The target was the small subunit of exodeoxyribonuclease 7 from Coprococcus, with this sequence: MAEDTQNMDTADTLQDVSIEEALARLDEIAAALENTDTGLKESMELYSEGVQLINRCRNYLCDVEKEMITLSGQEEA

The starting design was an 88-residue minibinder: MNKILKVPREVMGMIDKMENIVEKAGKGEITAKEILEETEKITENIEKQISETLPEEDEEDRKAKEFFLKMAKVIIKVLLKLALLLAS

Modelled complex:
Amino acid sequence: MAEDTQNMDTADTLQDVSIEEALARLDEIAAALENTDTGLKESMELYSEGVQLINRCRNYLCDVEKEMITLSGQEEA
Amino acid sequence: MNKILKVPREVMGMIDKMENIVEKAGKGEITAKEILEETEKITENIEKQISETLPEEDEEDRKAKEFFLKMAKVIIKVLLKLALLLAS
Repeated sequence: MAEDTQNMDTADTLQDVSIEEALARLDEIAAALENTDTGLKESMELYSEGVQLINRCRNYLCDVEKEMITLSGQEEA
Repeated sequence: MNKILKVPREVMGMIDKMENIVEKAGKGEITAKEILEETEKITENIEKQISETLPEEDEEDRKAKEFFLKMAKVIIKVLLKLALLLAS
């Protein structure tokens, strides 16, 4: 079937999307999901992308928390 | 500075709560009305927590506040719509 493709490159994904771009895309996804013309299949595809972007936001928040803990209290126990 | 530590934790906690609502919706365990009510409470709480943690008027705190509020609201929008779809 399909072999390894160029669009699965993890490095491209990490380089292509800033946290601000992820938020803008999430906003677009939310708007698309409000549209009554969006079918169930398209809606589920949008949600899959949305969940991935939300996980990116979660990872960002985790990184920010770690950095702030280091700055405020040396190191965590 | 140390008060800003709470904001990432609070936003991550908010995400967990919204994901729980989505899970219940997929199982038929929560109604659309309950989803809307719980989401409104979650939204008000995260807005309050961010505002209380970053109350200062200086530019850095204001920009941080705007950023985390935007992130929280966008995530809530997406997960709310998913939950409502699953419950319908």

The site lay along the target's helices, where a hydrophobic surface including Leu23, Leu26, Ile54, Leu61 and Met68 was bordered by the charges of Asp27, Glu34, Arg58 and Glu65. The binder covered it with its first and third helices. All structures and binding outcomes described here were computed, not measured.

The first candidate carried threonine in place of the binder's Ile4 and isoleucine in place of Val11, first-helix residues that rested on target Met68 and Leu61, respectively. Versus the running best, then the starting design, it was predicted to be an equally good binder. Ile11 still met Leu61, while Thr4 only grazed Met68, suggesting some tolerance at these positions, although opposing effects could have cancelled. Neither edit was kept.

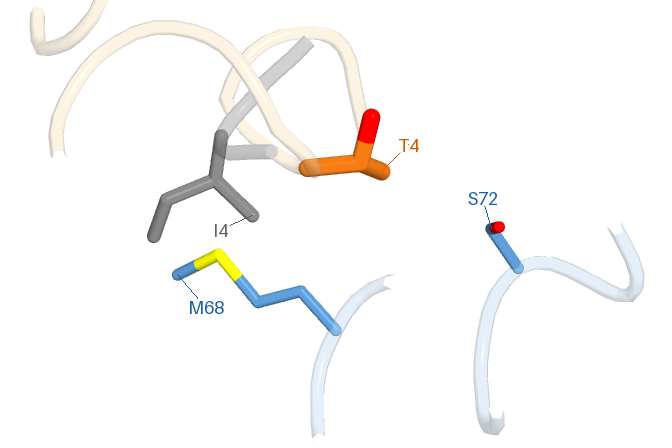
Threonine (orange) in place of Ile4 (gray), with target Met68 and Ser72 in blue. Here and below, any dashes link polar atoms that lie close in one sampled model; the discussion ignores those that don't recur across predictions.

The next candidate had tryptophan in place of Ile15, which lay against target Ile54 and Arg58 from the middle of the first helix. With this edit, the binder appeared in the prediction to fall far short of the running best. No reliable bound arrangement emerged, and the edit was dropped. The indole was probably too large for the space between the helices.

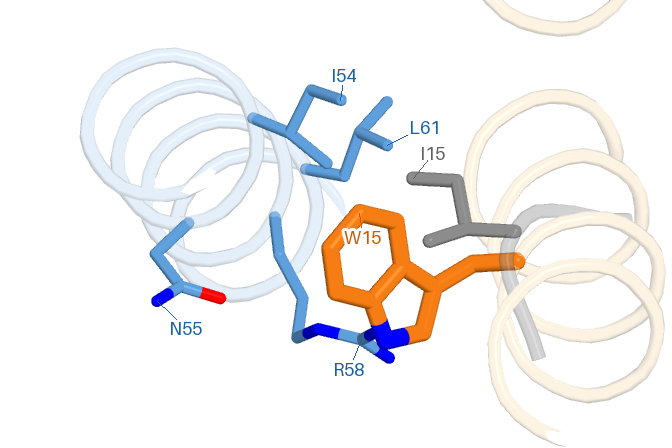
Tryptophan in place of Ile15, laid onto the earlier design's pose near target Ile54, Asn55, Arg58 and Leu61.

On the third helix, leucine was tried in place of both Met71 and Val78. The methionine touched target Ile19, Leu23, Cys57, Tyr60 and Leu61, and the valine touched Leu26, Ala30 and Ile54. Predicted affinity was greatly diminished versus the running best, and the pair was discarded. The binder could not be placed with confidence. Both edits preserved hydrophobicity, so shape was the likelier problem, but neither could be blamed individually.

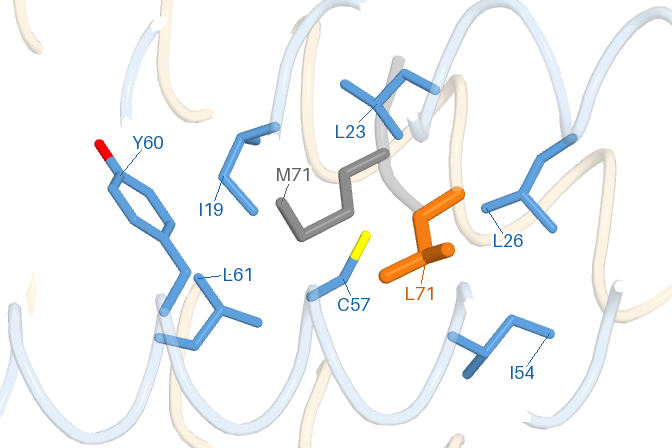
Leucine in place of Met71, among target Ile19, Leu23, Cys57, Tyr60 and Leu61.

Phenylalanine in place of Val78 put a ring where the valine had met target Leu26, Ala30 and Ile54. The modelled interaction kept about the strength of the running best. The ring reached target Leu26, Ile29, Tyr47, Gly50, Val51 and Ile54, but binder Met12, Ile15 and Met71 lost touch with target Arg58, Ile54 and Cys57, respectively. Local gains may have been offset by looser packing elsewhere, and valine stayed.

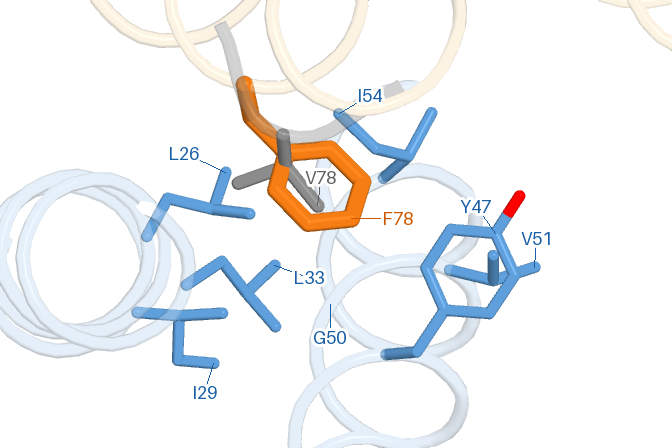
Phenylalanine in place of Val78, with target Leu26, Ile29, Tyr47, Val51 and Ile54.

Another candidate combined lysine in place of Arg9 with arginine in place of Lys81. Arg9, on the first helix, lay against target Glu65 in a salt bridge; Lys81, on the third, leaned on target Leu33 and Glu34 and paired with the latter's charge. Versus the running best, this was computed to be a far weaker binder, and it was set aside. Its position on the target was uncertain. Charge was conserved, so altered reach or hydrogen-bond geometry at either site may have mattered.

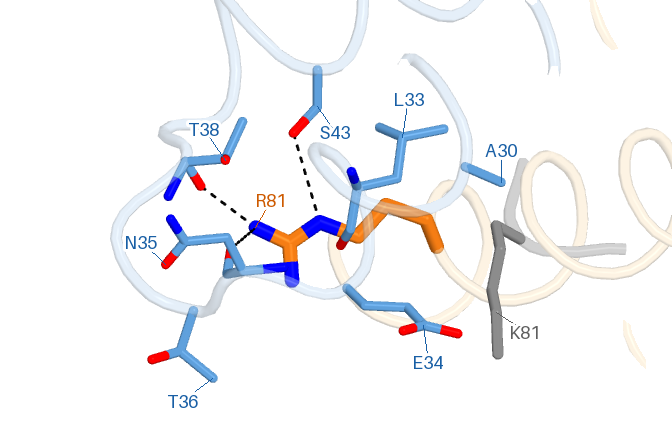
Arginine in place of Lys81, near target Ala30, Leu33 and Glu34.

Methionine was then tried in place of both Leu5, which touched target Met68 and Ile69, and the binder's Phe68, which touched target Leu61. With these edits, the binder appeared to match the running best in predicted affinity. Met5 retained only target Met68, the other new methionine still met Leu61, and binder Ile15 parted from target Ile54. Flexible hydrophobic chains seemed adequate substitutes, but neither was carried forward.

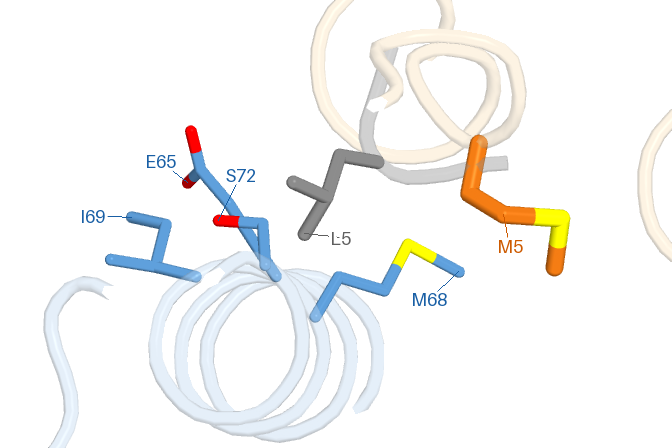
Methionine in place of Leu5, beside target Glu65, Met68, Ile69 and Ser72.

Tyrosine in place of Lys81 changed the residue that lay along target Leu33 and formed a salt bridge with Glu34. Computed affinity dropped far below that of the running best, and the edit was rejected. There was no dependable complex from which to read contacts. One possibility was that a long, rigid ring fitted poorly where lysine could bend.

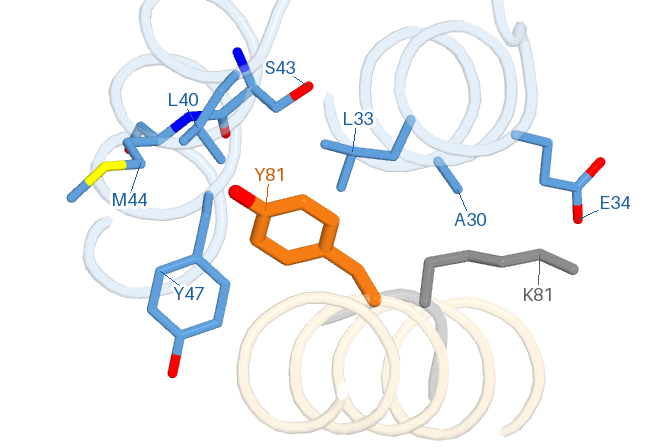
Tyrosine in place of Lys81, with target Leu33, Glu34, Ser43 and Tyr47.

At the binder's amino terminus came serine in place of Met1, a loop residue without a steady partner, and alanine in place of Leu5, which rested on target Met68 and Ile69. The predicted interaction gained strength over the running best, and both edits were carried forward. Ser1 brushed target Ser72, Ala5 kept only Met68, and binder Met71 lost target Cys57. These contacts did not explain the gain, and neither edit could take the credit alone.

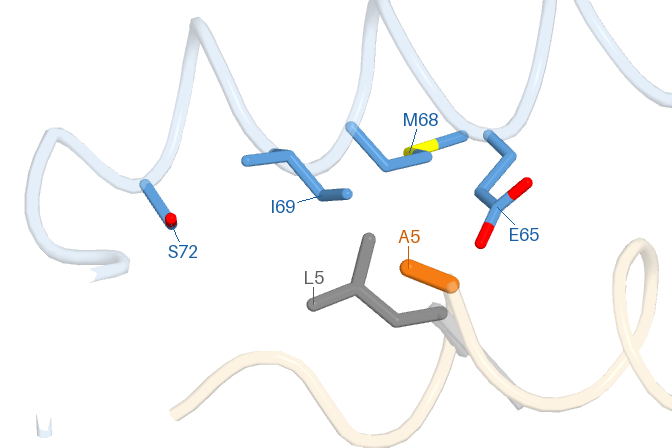
Alanine in place of Leu5, beside target Glu65, Met68, Ile69 and Ser72.

The following candidate had glutamate in place of Met12, a first-helix residue that now spanned target Arg58, Leu61, Cys62 and Glu65. Versus the new running best, it was predicted to be much the weaker binder and was not kept. No trustworthy complex was obtained. Although Arg58 offered an opposite charge, burying a carboxylate against Leu61 and near Glu65 was probably costly.

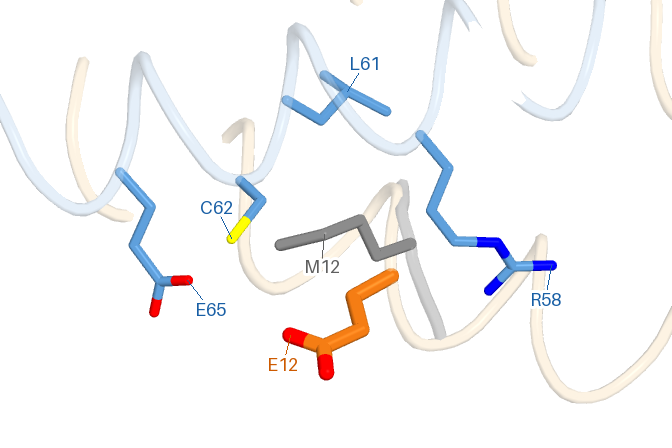
Glutamate in place of Met12, laid onto the earlier design's pose among target Arg58, Leu61, Cys62 and Glu65.

Tryptophan in place of Met12 presented an aromatic side chain to that same patch around target Leu61 and Cys62. With it, the binder was expected to underperform the running best by a wide margin, so methionine remained. The binding geometry was unresolved, but hydrophobicity alone seemed insufficient: the patch may have required a slender, flexible chain.

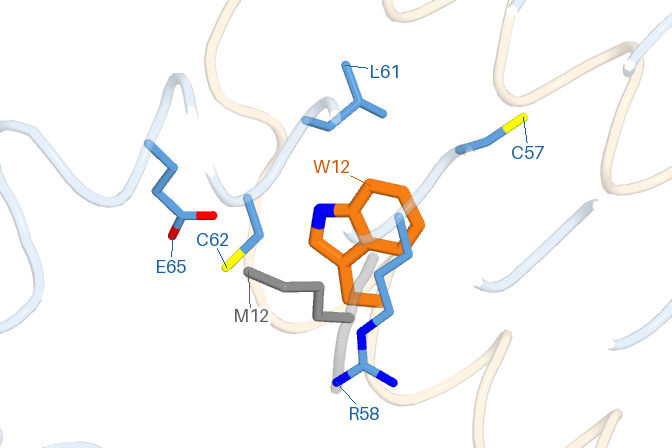
Tryptophan in place of Met12, with target Cys57, Arg58, Leu61, Cys62 and Glu65.

Leucine in place of Phe67 altered a third-helix contact with target Ile19, Leu23 and Tyr60. Predicted affinity stayed near that of the running best. Leu67 touched only Tyr60, but binder Lys70, Met71 and Val74 picked up target Leu23, Cys57 and Asp27, respectively. These neighbours may have compensated for the missing ring. The edit was not adopted.

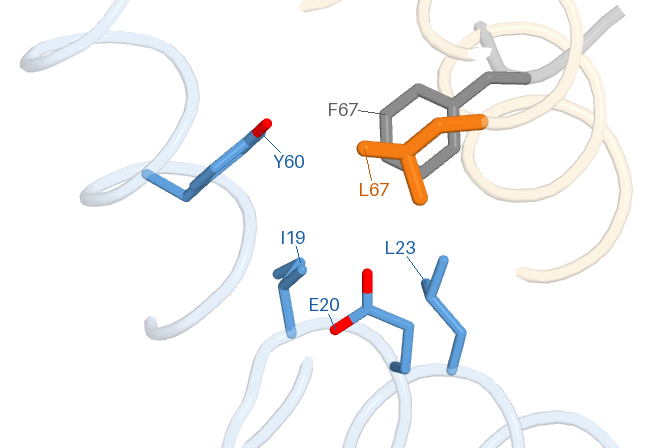
Leucine in place of Phe67, near target Ile19, Glu20, Leu23 and Tyr60.

Valine in place of Ile4 shortened a side chain resting on target Met68. The computed interaction was about as strong as that of the running best, which stood unchanged. Valine maintained the contact, so isoleucine's extra carbon probably contributed little.

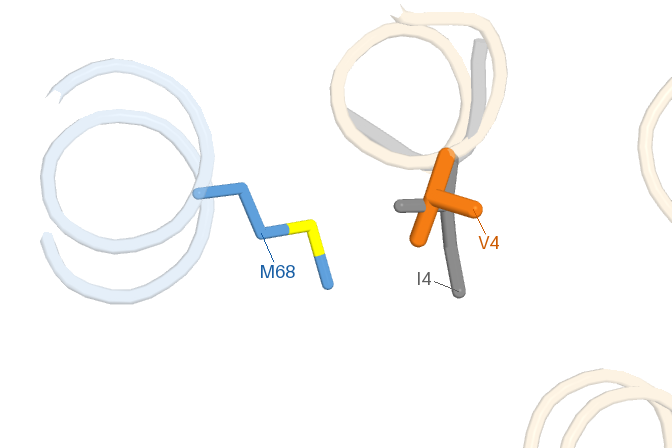
Valine in place of Ile4, beside target Met68.

Lysine in place of Met12 brought a positive charge to the position facing target Arg58, Leu61, Cys62 and Glu65. Versus the running best, this candidate was modelled as a far weaker binder and was discarded. It could not be seated reliably. Lysine is unbranched and flexible like methionine, so, taken with glutamate and tryptophan, it suggested that the position needed a chain both slim and uncharged.

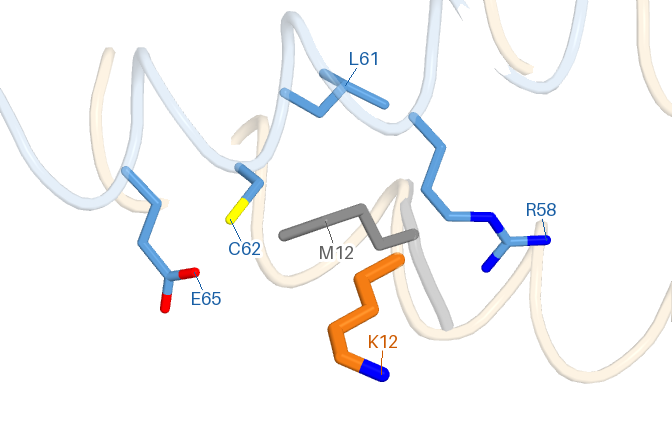
Lysine in place of Met12, laid onto the earlier design's pose among target Arg58, Leu61, Cys62 and Glu65.

Phenylalanine in place of Ile15 changed the contact with target Ile54 and Arg58. With this edit, the binder appeared to trail the running best badly in predicted affinity, and isoleucine stayed. As with tryptophan here, no convincing bound structure resulted, which strengthened the inference that an aromatic ring did not fit.

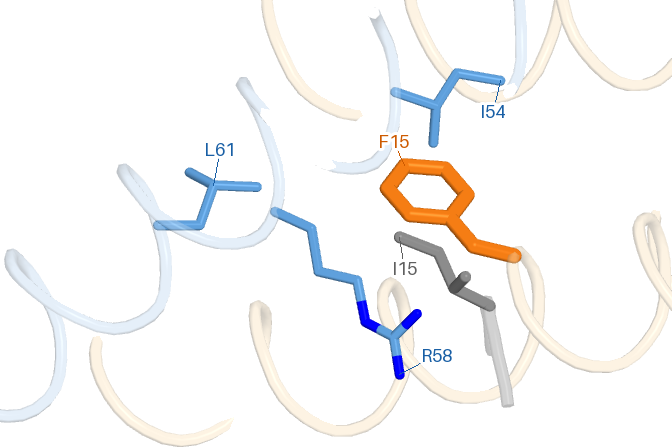
Phenylalanine in place of Ile15, with target Ile54, Arg58 and Leu61.

Aspartate in place of the binder's Glu19, a salt-bridge partner of target Arg58, came together with leucine in place of Met71, then touching target Ile19, Leu23, Tyr60 and Leu61. Expected affinity was diminished versus the running best, and both edits were dropped. Asp19 preserved the bridge, while Leu71 met target Leu23, Cys57 and Leu61 but missed Ile19 and Tyr60. Leucine's shorter reach was a plausible cause, since both candidates containing it fared poorly, though it was never tested alone.

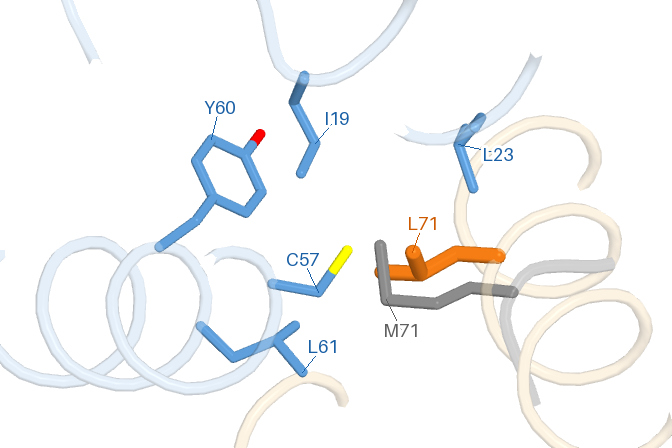
Leucine in place of Met71, facing target Ile19, Leu23, Cys57, Tyr60 and Leu61.

Toward the end of the third helix, isoleucine was tried in place of Leu82, which lay against target Tyr47. The modelled interaction gained strength over the running best, and the edit was kept. Ile82 had the same partner, so the contacts offered no clear explanation. Branching closer to the backbone may have suited the surface of the tyrosine.

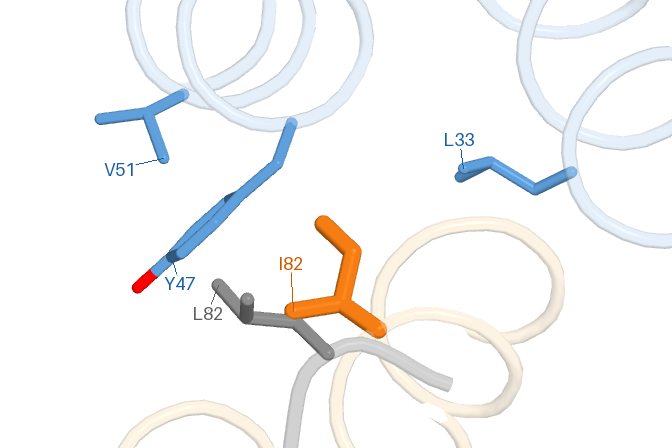
Isoleucine in place of Leu82, near target Leu33, Tyr47 and Val51.

Next door came leucine in place of Lys81, which at this stage touched target Leu33 and Glu34 without a salt bridge. Versus the running best, this candidate was predicted to be the stronger binder, and it took over that role. Leu81 held both contacts and added target Ala30, while binder Lys77 formed a salt bridge with Glu34 and binder Leu86 reached target Tyr47. Leucine probably covered this nonpolar patch better than lysine, without the bulk of tyrosine, leaving Lys77 to answer the charge.

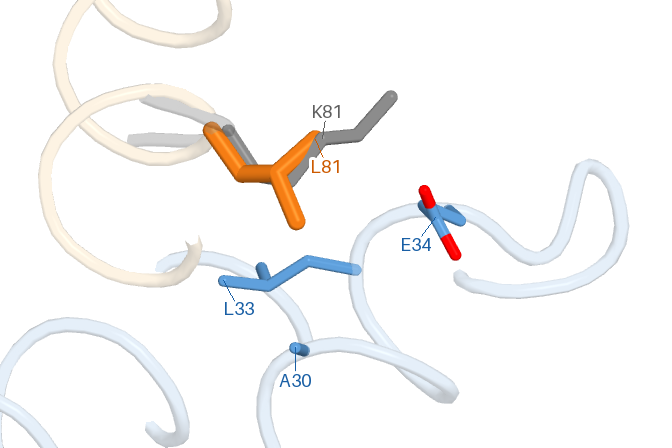
Leucine in place of Lys81, with target Ala30, Leu33 and Glu34.

Glutamate in place of Asn2, a loop residue skimming target Ser72, was paired with valine in place of Ile82, which rested on target Tyr47. With these edits, the binder appeared to equal the running best in computed affinity, and neither was retained. Both new residues kept those contacts. Binder Met71 regained target Cys57, while Val78 lost target Ile54 and Leu86 lost Tyr47, changes that may have roughly balanced.

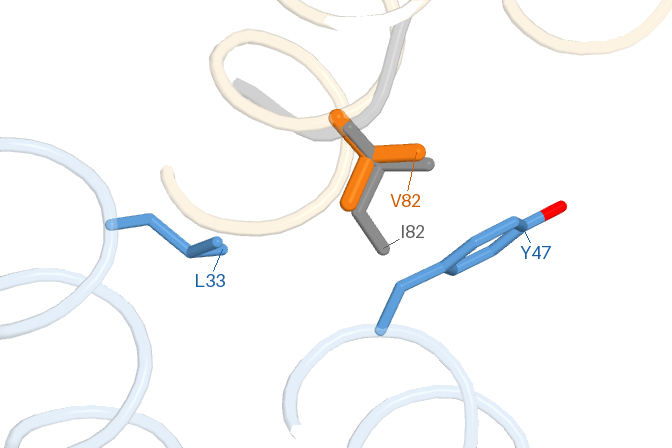
Valine in place of Ile82, beside target Leu33 and Tyr47.

Arginine in place of Asp16 reversed the charge of a first-helix residue that formed a salt bridge with target Arg58. Predicted affinity was essentially retained from the running best, which stayed as it was. Arg16 found no lasting partner, and binder Ile15 and Phe67 lost target Arg58 and Leu23, respectively. The bridge seemed dispensable, perhaps because binder Glu19 also paired with Arg58 and the new arginine could turn toward solvent.

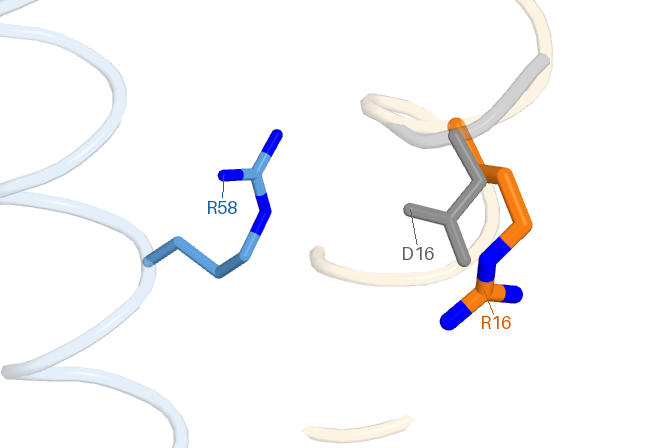
Arginine in place of Asp16, near target Arg58.

The best design overall carried serine in place of Met1, alanine in place of Leu5, leucine in place of Lys81 and isoleucine in place of Leu82. It was predicted to bind far better than the start, and its interface was modelled with confidence. Its sequence was: SNKIAKVPREVMGMIDKMENIVEKAGKGEITAKEILEETEKITENIEKQISETLPEEDEEDRKAKEFFLKMAKVIIKVLLLIALLLAS

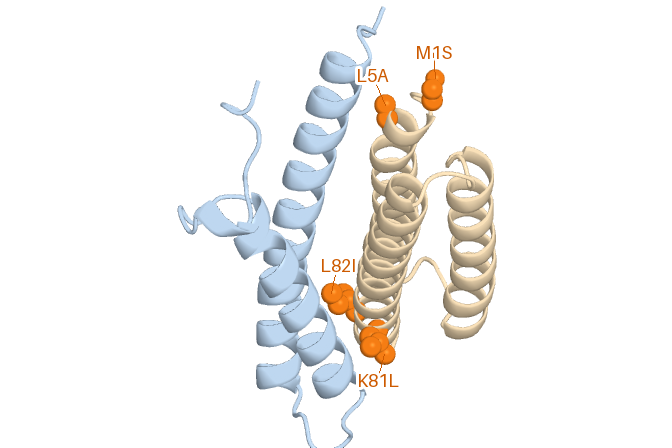
The whole final complex, with the target in pale blue, the binder in pale orange and the side chains that differ from the start as orange spheres.

The predictions favored a binder that laid closely fitted hydrophobic side chains along the target's helices. On the binder's first helix, that meant a slim, uncharged methionine at position 12, against target Leu61 and Cys62, and a compact isoleucine at 15, beside target Arg58. On the third, it meant leucine at 81 over target Ala30 and Leu33, a beta-branched residue at 82 against target Tyr47, and probably methionine at 71 to reach target Ile19 and Tyr60. Serine at 1 and alanine at 5 were favored as a pair, while positions 4, 11, 67 and 68 allowed modest changes and 78 accepted phenylalanine.

Around this core, binder Arg9 paired with target Glu65, Lys77 with target Glu34, and Asp16 and Glu19 with target Arg58, although the Asp16 bridge appeared optional. The clearest things to avoid, by these predictions, were a charge at binder position 12 and bulky aromatic rings at 12, 15 and 81.